Design review of a minibinder against a Gardnerella SCP orthologue domain

The target is a bacterial SCP orthologue domain-containing protein from Gardnerella, and the sequence used may be just one domain of it. The site combines the target's N-terminal segment, rich in basic residues, with nearby helices and a pair of strands joined by a hydrophobic turn. An 87-residue helical binder meets it mainly through its second helix. No binding measurements enter this review, and every structure and outcome is a prediction.

Target sequence: MTVIREKDISRGKKSFKLWEDKAKSYMQTSSNLQSINSNAIGISKNDEAMAVRYSLYVLENNVPGGSVEVRVAPWGAVKILKGPISDPHNLTPPDVIELNPDVWLRLACGITFWEDEKEFGNISAVGERDNLSDFLPLDTGI

Starting binder: MSEEEADELAEDEALNEEDLDDLAYGIEQFIETQLRQYAETEGEAEALFRMLMRVVRRHVSRRLSRRVRRIGRPILAAHIRELRRRQ

Co-folded model of the target and the binder:
Amino acid sequence: MTVIREKDISRGKKSFKLWEDKAKSYMQTSSNLQSINSNAIGISKNDEAMAVRYSLYVLENNVPGGSVEVRVAPWGAVKILKGPISDPHNLTPPDVIELNPDVWLRLACGITFWEDEKEFGNISAVGERDNLSDFLPLDTGI
Amino acid sequence: MSEEEADELAEDEALNEEDLDDLAYGIEQFIETQLRQYAETEGEAEALFRMLMRVVRRHVSRRLSRRVRRIGRPILAAHIRELRRRQ
């Protein structure tokens, strides 16, 4: 299974754009970026889920590999980044980064920055590869 | 009726079958991926599935959570069958 079916990619792109547009509109009237979430900006759970699945698909394509899992429960997870040049006998689990959907979408849209979300305790990261700031925000080509 | 209950009911009423199918696919992908990655025994698969359902319940309405559990049980069963086949 993939994080998003080919037939759903167009819908996923639309939902991500909708989330982005509503979030950025909300920013113009709010000074607290950490309060931006799907409920506050009037986004349905279905649109949030599709936006997450699409944006994880974009991340996976931009940064292919299998060394880091990016998990955005309950909507999806992808594996990204090529593994380090390491001894193949060292069979440890991949590094895991876990974010709530709203946190992920804020970062993907460029509304918040990695360091700020991490400082607020909104990013759970295990392993050496615990920072995705070089790959954010996403350029989705919408 | 509380504000949370009213919001949950309005969300449930707004979902059509196509929207529910799209959500189901995403959650199926999520459940399958987590089981494949982390559950190597039947006990691990059952424990992980219970944990995943708890996570789903935190993020979605009770109606959608029940649908997700119904969809997820065949995925759990299929994974357990695969684990047994490896013996």
């Amino acid at each position: 299974m993939t994080v998003i079916r080919e037939k759903d990619i167009s819908r996923g792109k639309k939902s991500f754009k909708l989330w982005e547009d509503k979030a950025k509109s909300y920013m113009q009237t709010s000074s607290n970026l950490q309060s931006i979430n799907s409920n506050a900006i009037g986004i349905s759970k279905n649109d949030e889920a599709m936006a997450v699945r699409y944006s994880l698909y974009v991340l996976e394509n931009n940064v292919p590999g299998g060394s880091v899992e990016v998990r955005v429960a309950p909507w999806g997870a992808v594996k990204i980044l090529k593994g380090p040049i390491s001894d193949p006998h060292n069979l440890t689990p991949p590094d895991v980064i876990e974010l709530n959907p709203d946190v992920w979408l804020r970062l993907a849209c460029g509304i918040t920055f990695w360091e700020d979300e991490k400082e607020f305790g909104n990013i759970s990261a295990v392993g050496e590869r615990d920072n995705l700031s070089d790959f954010l925000p996403l350029d989705t080509g919408i | 009726m509380s504000e949370e209950e009213a919001d949950e009911l309005a969300e449930d009423e707004a979902l059509n079958e196509e929207d529910l199918d799209d959500l189901a696919y995403g959650i199926e992908q999520f459940i399958e991926t987590q089981l494949r990655q982390y559950a190597e025994t039947e006990g691990e698969a059952e424990a992980l599935f219970r944990m995943l359902m708890r996570v789903v319940r935190r993020h979605v309405s009770r109606r959608l959570s029940r649908r997700v559990r119904r969809i997820g049980r065949p995925i759990l069963a299929a994974h357990i069958r695969e684990l047994r086949r490896r013996q």

The L23A mutation shortens binder Leu23, which rests against target Asn46. Introducing it decreases predicted affinity. The variant cannot be placed on the target with confidence, so its contacts are unknown, but alanine probably leaves space unfilled.

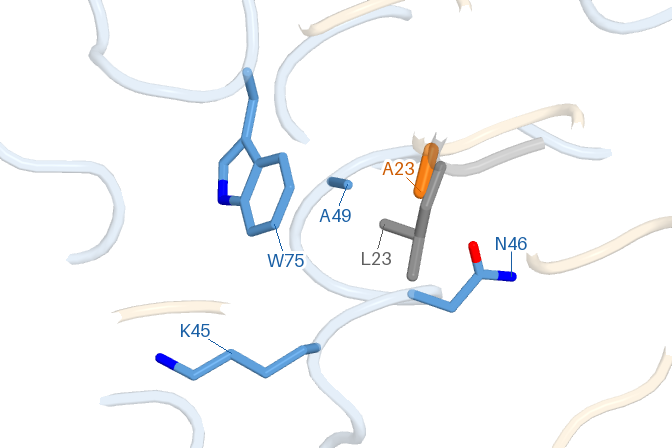
L23A beside target Asn46 and Trp75, with the old side chain gray, the new one orange and target residues blue. Here and below, any dashes link polar atoms that lie close in one sampled model; the description keeps to bonds found in a majority of the models.

L23K replaces the same leucine, next to target Asn46, with lysine. This variant is expected to bind more weakly than the best design so far. Its pose is also uncertain, and a positive charge may be a poor substitute for a hydrophobic contact near target Lys45.

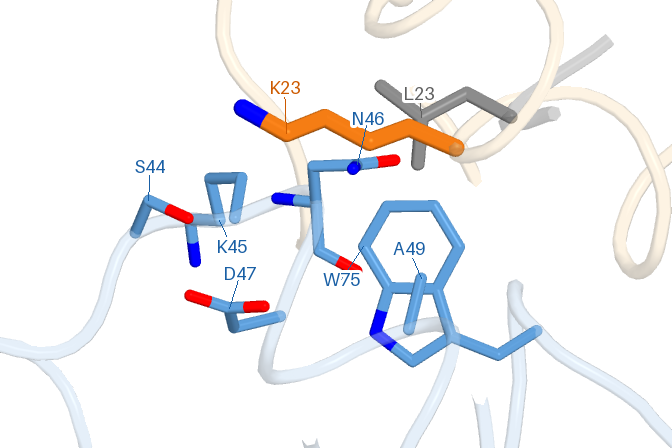
L23K laid onto the earlier design's pose, near target Lys45, Asn46 and Trp75.

D22Y changes binder Asp22, which forms salt bridges with target Arg5 and Arg11 and a backbone hydrogen bond with Arg53, while lying near the like-charged Asp8. The variant is predicted to engage the target less strongly. No reliable pose emerges. Losing both salt bridges likely outweighs any relief from repulsion.

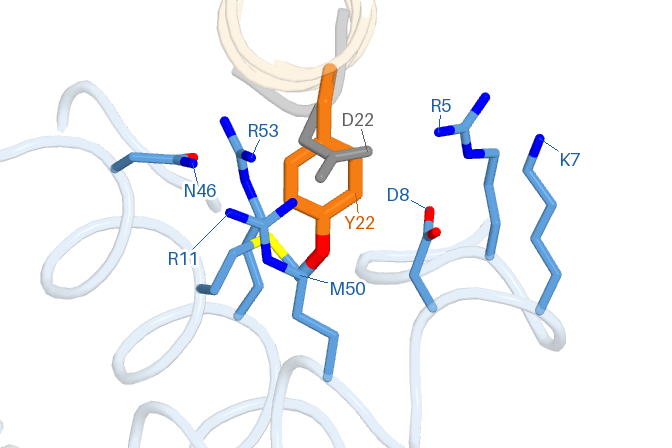
D22Y with target Arg5, Asp8, Arg11 and Arg53.

E32P puts proline at binder Glu32, which only grazes target Met1. Once it is in the sequence, expected affinity is lower and the pose is unresolved. Proline lacks the backbone NH that a helix needs, so it may distort the main binding helix.

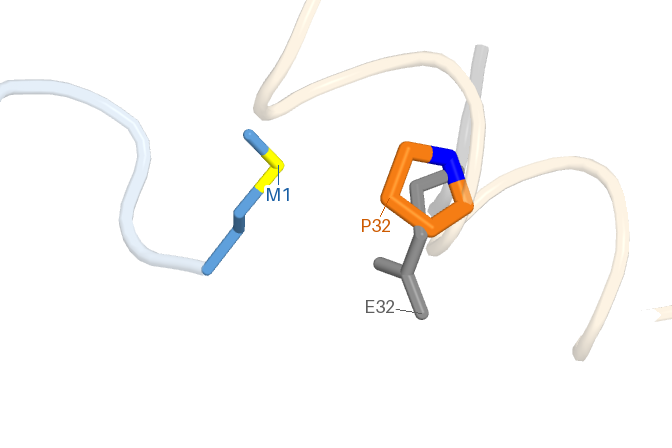
E32P laid onto the earlier design's pose, near target Met1.

F30E replaces binder Phe30, whose ring lies across target Arg71, Ala73, Pro74, Gly76 and Ala77. Set against the best design so far, the variant is predicted to bind more weakly. It has no dependable pose. Despite the nearby arginine, this largely nonpolar patch seems ill suited to a carboxylate.

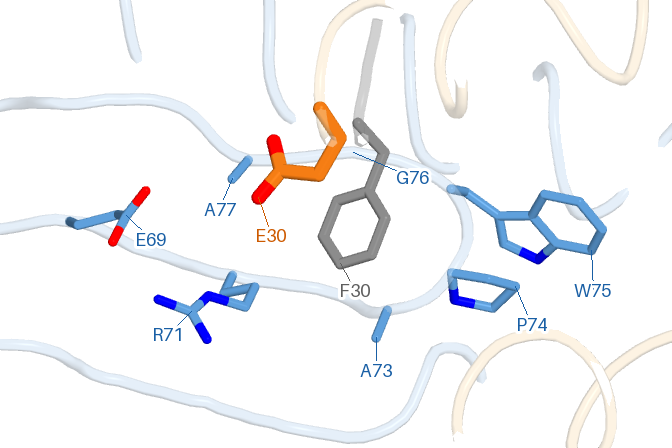
F30E with target Arg71 and the stretch from Ala73 to Ala77.

F30V puts a small hydrophobic residue on the same target patch in place of the ring. Introducing it reduces computed affinity, again without a trustworthy pose. Taken with the glutamate result, this suggests that the patch needs broad coverage as well as nonpolar character.

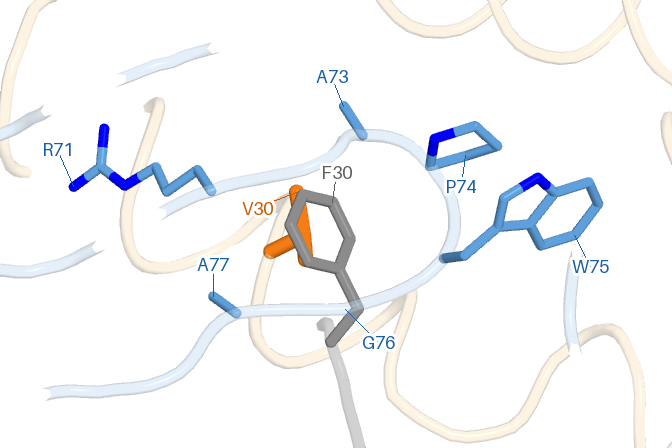
F30V with target Arg71, Ala73, Pro74 and Ala77.

I27K changes binder Ile27, which leans on target Trp75. The variant is predicted to show weaker binding than the best design so far. Its placement is uncertain, but covering the tryptophan with lysine may carry the cost of partly burying a charge.

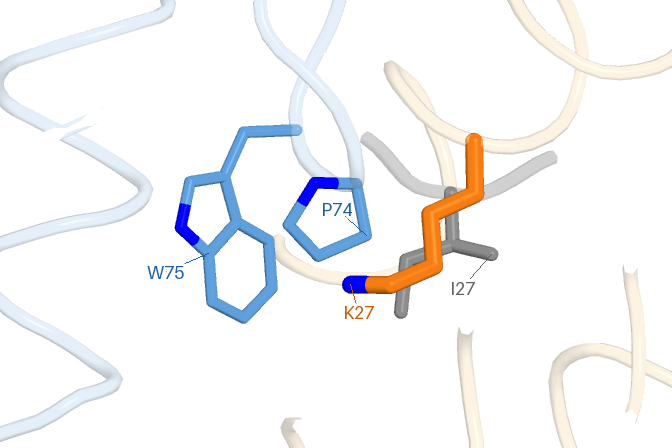
I27K beside target Pro74 and Trp75.

H59L alters the binder's third helix, where His59 sits against target Pro74 and Pro101. The variant is expected to engage the target less strongly, and its contacts cannot be established. A flat ring may fit against these prolines better than a branched side chain does.

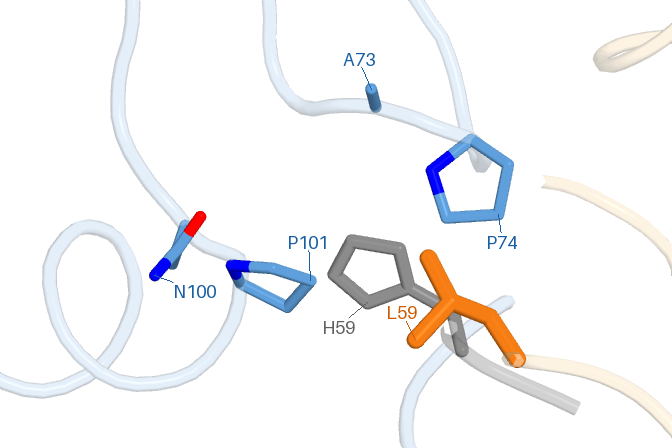
H59L with target Pro74 and Pro101.

E32W puts tryptophan at binder Glu32, on the fringe of target Met1. With it in the sequence, predicted affinity is about unchanged, though the lack of a convincing pose leaves doubt. The position may tolerate bulk better than it does proline. The starting design remains the best so far.

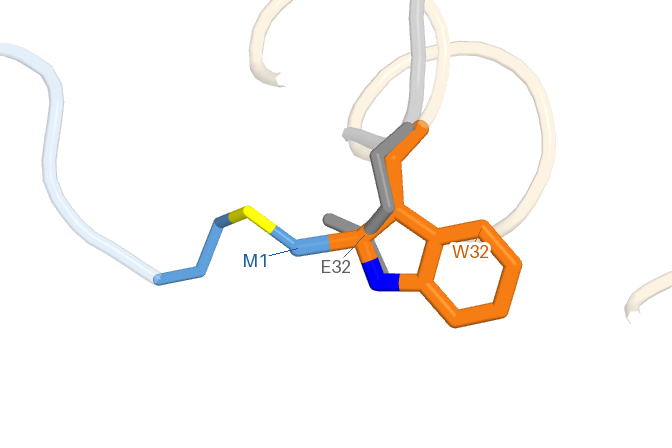
E32W near target Met1.

I27M swaps binder Ile27, against target Trp75, for methionine. Compared with the best design so far, the variant is predicted to bind more tightly, and it is carried forward. Met27 keeps the Trp75 contact, while binder Phe30 loses touch with target Ala77. The contacts alone do not explain the gain, though a flexible, unbranched side chain may fit the tryptophan more closely.

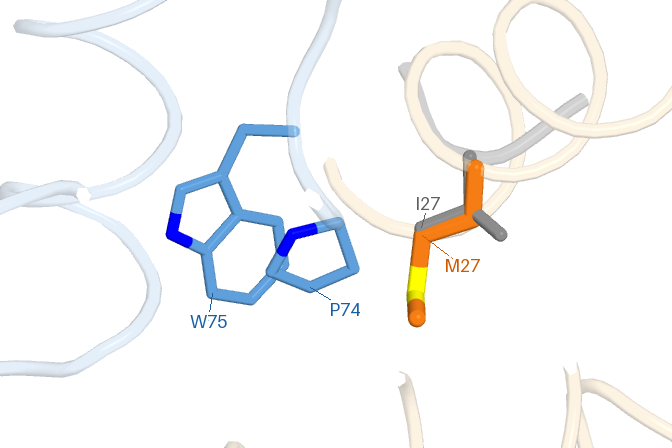
I27M beside target Pro74 and Trp75.

D21Y replaces binder Asp21, which forms a salt bridge with target Arg5. Introducing it lowers predicted affinity and leaves the pose in doubt. As at position 22, the basic N-terminal segment appears to prefer an acid to a neutral ring.

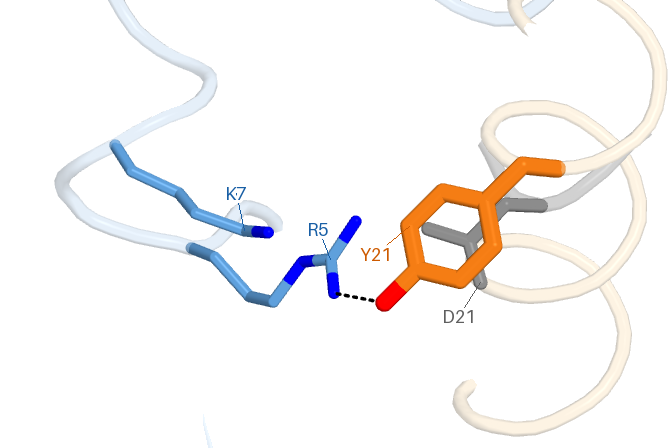
D21Y with target Arg5 and Lys7.

Y38H changes binder Tyr38, which hydrogen bonds to target Glu69 and Arg71 and also presses against Glu69. The variant is expected to bind far more strongly than the best design so far, and the mutation is kept. His38 retains both hydrogen bonds without the packing against Glu69, and binder Phe30 regains target Ala77. The smaller ring may let the helix settle better against the strand.

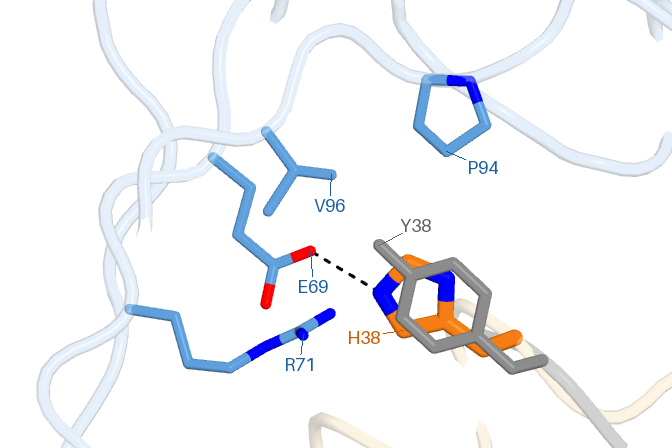
Y38H with target Glu69, Arg71 and Val96.

L23I changes binder Leu23, which now contacts both Asn46 and Trp75 of the target. The variant is predicted to engage the target less strongly. Ile23 keeps only Asn46, and binder Tyr25 loses its hydrogen bond to the backbone of target Thr2. Branching closer to the backbone may shorten the side chain's reach and shift the helix.

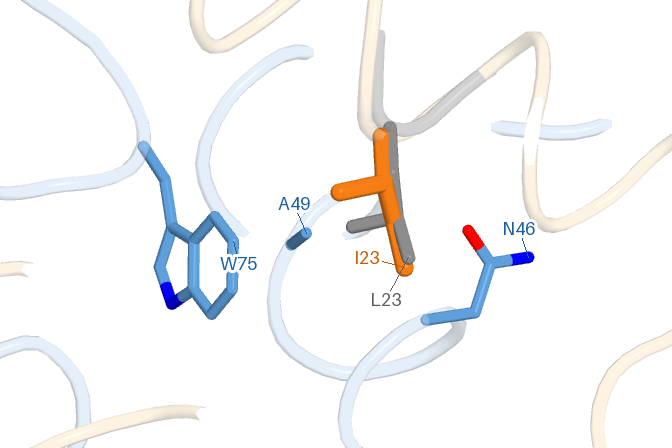
L23I with target Asn46, Ala49 and Trp75.

M27I restores isoleucine at binder Met27, which by now touches target Pro74 as well as Trp75. Once it is in the sequence, expected affinity is lower. Ile27 reaches only Trp75, binder Asp21 loses its salt bridge with target Arg5, and binder Asp22 leaves target Met50. Methionine's longer reach seems to help seat the helix, and Met27 stays.

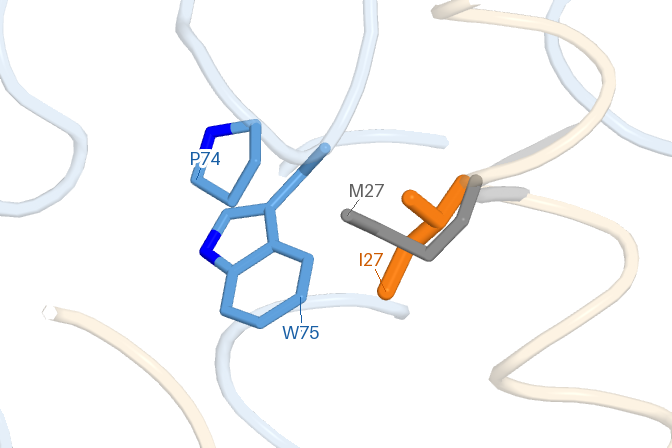
M27I beside target Pro74 and Trp75.

M51R changes binder Met51, a third-helix residue with no consistent target contact. Against the best design so far, the variant is predicted to bind more tightly, and it takes over. Arg51 makes no lasting contact either, and binder Asp19 loses its salt bridge with target Arg11. The contacts do not explain the improvement.

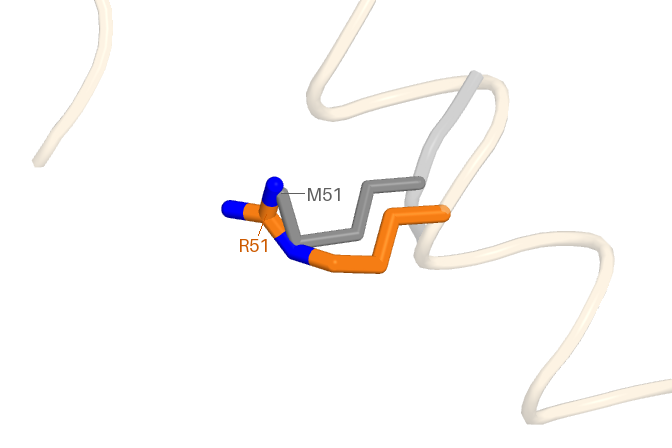
M51R, with no target residue close enough to be drawn.

E18D shortens binder Glu18, which lies against target Arg11 and forms a salt bridge with it. Introducing it leaves computed affinity about the same, and it is not adopted. Asp18 only brushes Arg11, which suggests that this particular salt bridge contributes little.

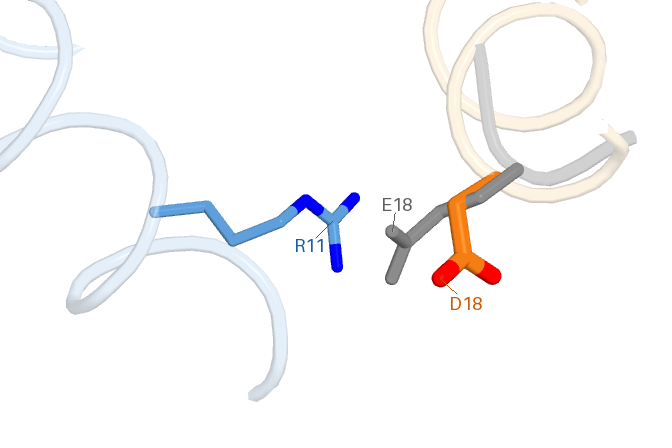
E18D beside target Arg11.

L23I is now made in the design carrying Arg51, where binder Leu23 has only a glancing contact with target Trp75. The variant is expected to bind far more weakly than the best design so far. Ile23 skims target Asn46 and Trp75, and binder His59 gains a backbone hydrogen bond with target Lys45. However, binder Asp21 loses its salt bridge with target Lys7, and binder Tyr25 loses its hydrogen bonds to target Thr2. Leucine's shape may matter more for positioning the helix than for direct contact.

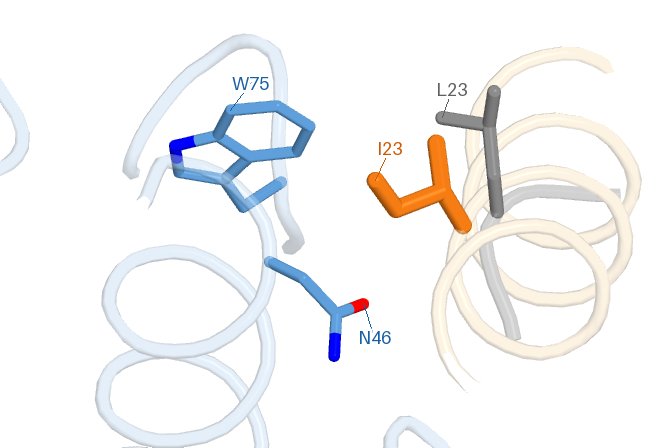
L23I with target Asn46 and Trp75.

The best design overall carries I27M, Y38H and M51R. It has a confidently modelled interface and is predicted to bind far better than the starting design.

Final binder: MSEEEADELAEDEALNEEDLDDLAYGMEQFIETQLRQHAETEGEAEALFRRLMRVVRRHVSRRLSRRVRRIGRPILAAHIRELRRRQ

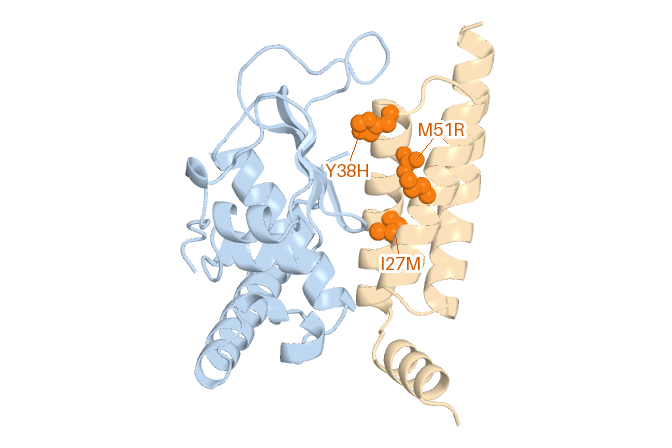
The final complex, with the target pale blue, the binder pale orange and side chains that differ from the start as orange spheres.

For this target, the predictions favor a binder that meets both the basic N-terminal segment and the hydrophobic turn. Binder Asp21 and Asp22 supply acids for target Arg5, Lys7 and Arg11, while position 18 accepts either acid. Binder Tyr25, never itself mutated, hydrogen bonds to target Thr2, a contact that suffers whenever isoleucine replaces Leu23. Around target Pro74 and Trp75, the preferred binder residues are a broad ring at Phe30, a flexible hydrophobic chain at Met27 and a flat ring at His59. Target Glu69 and Arg71 take hydrogen bonds from binder Gln34 and position 38, where histidine does much better than tyrosine. Leucine is preferred at 23, and Arg51 helps for reasons that remain unclear.

The predictions argue against alanine, lysine or isoleucine at 23, tyrosine in place of the acids at 21 and 22, lysine at 27, a small or acidic residue at 30, leucine at 59, and proline within the binding helix.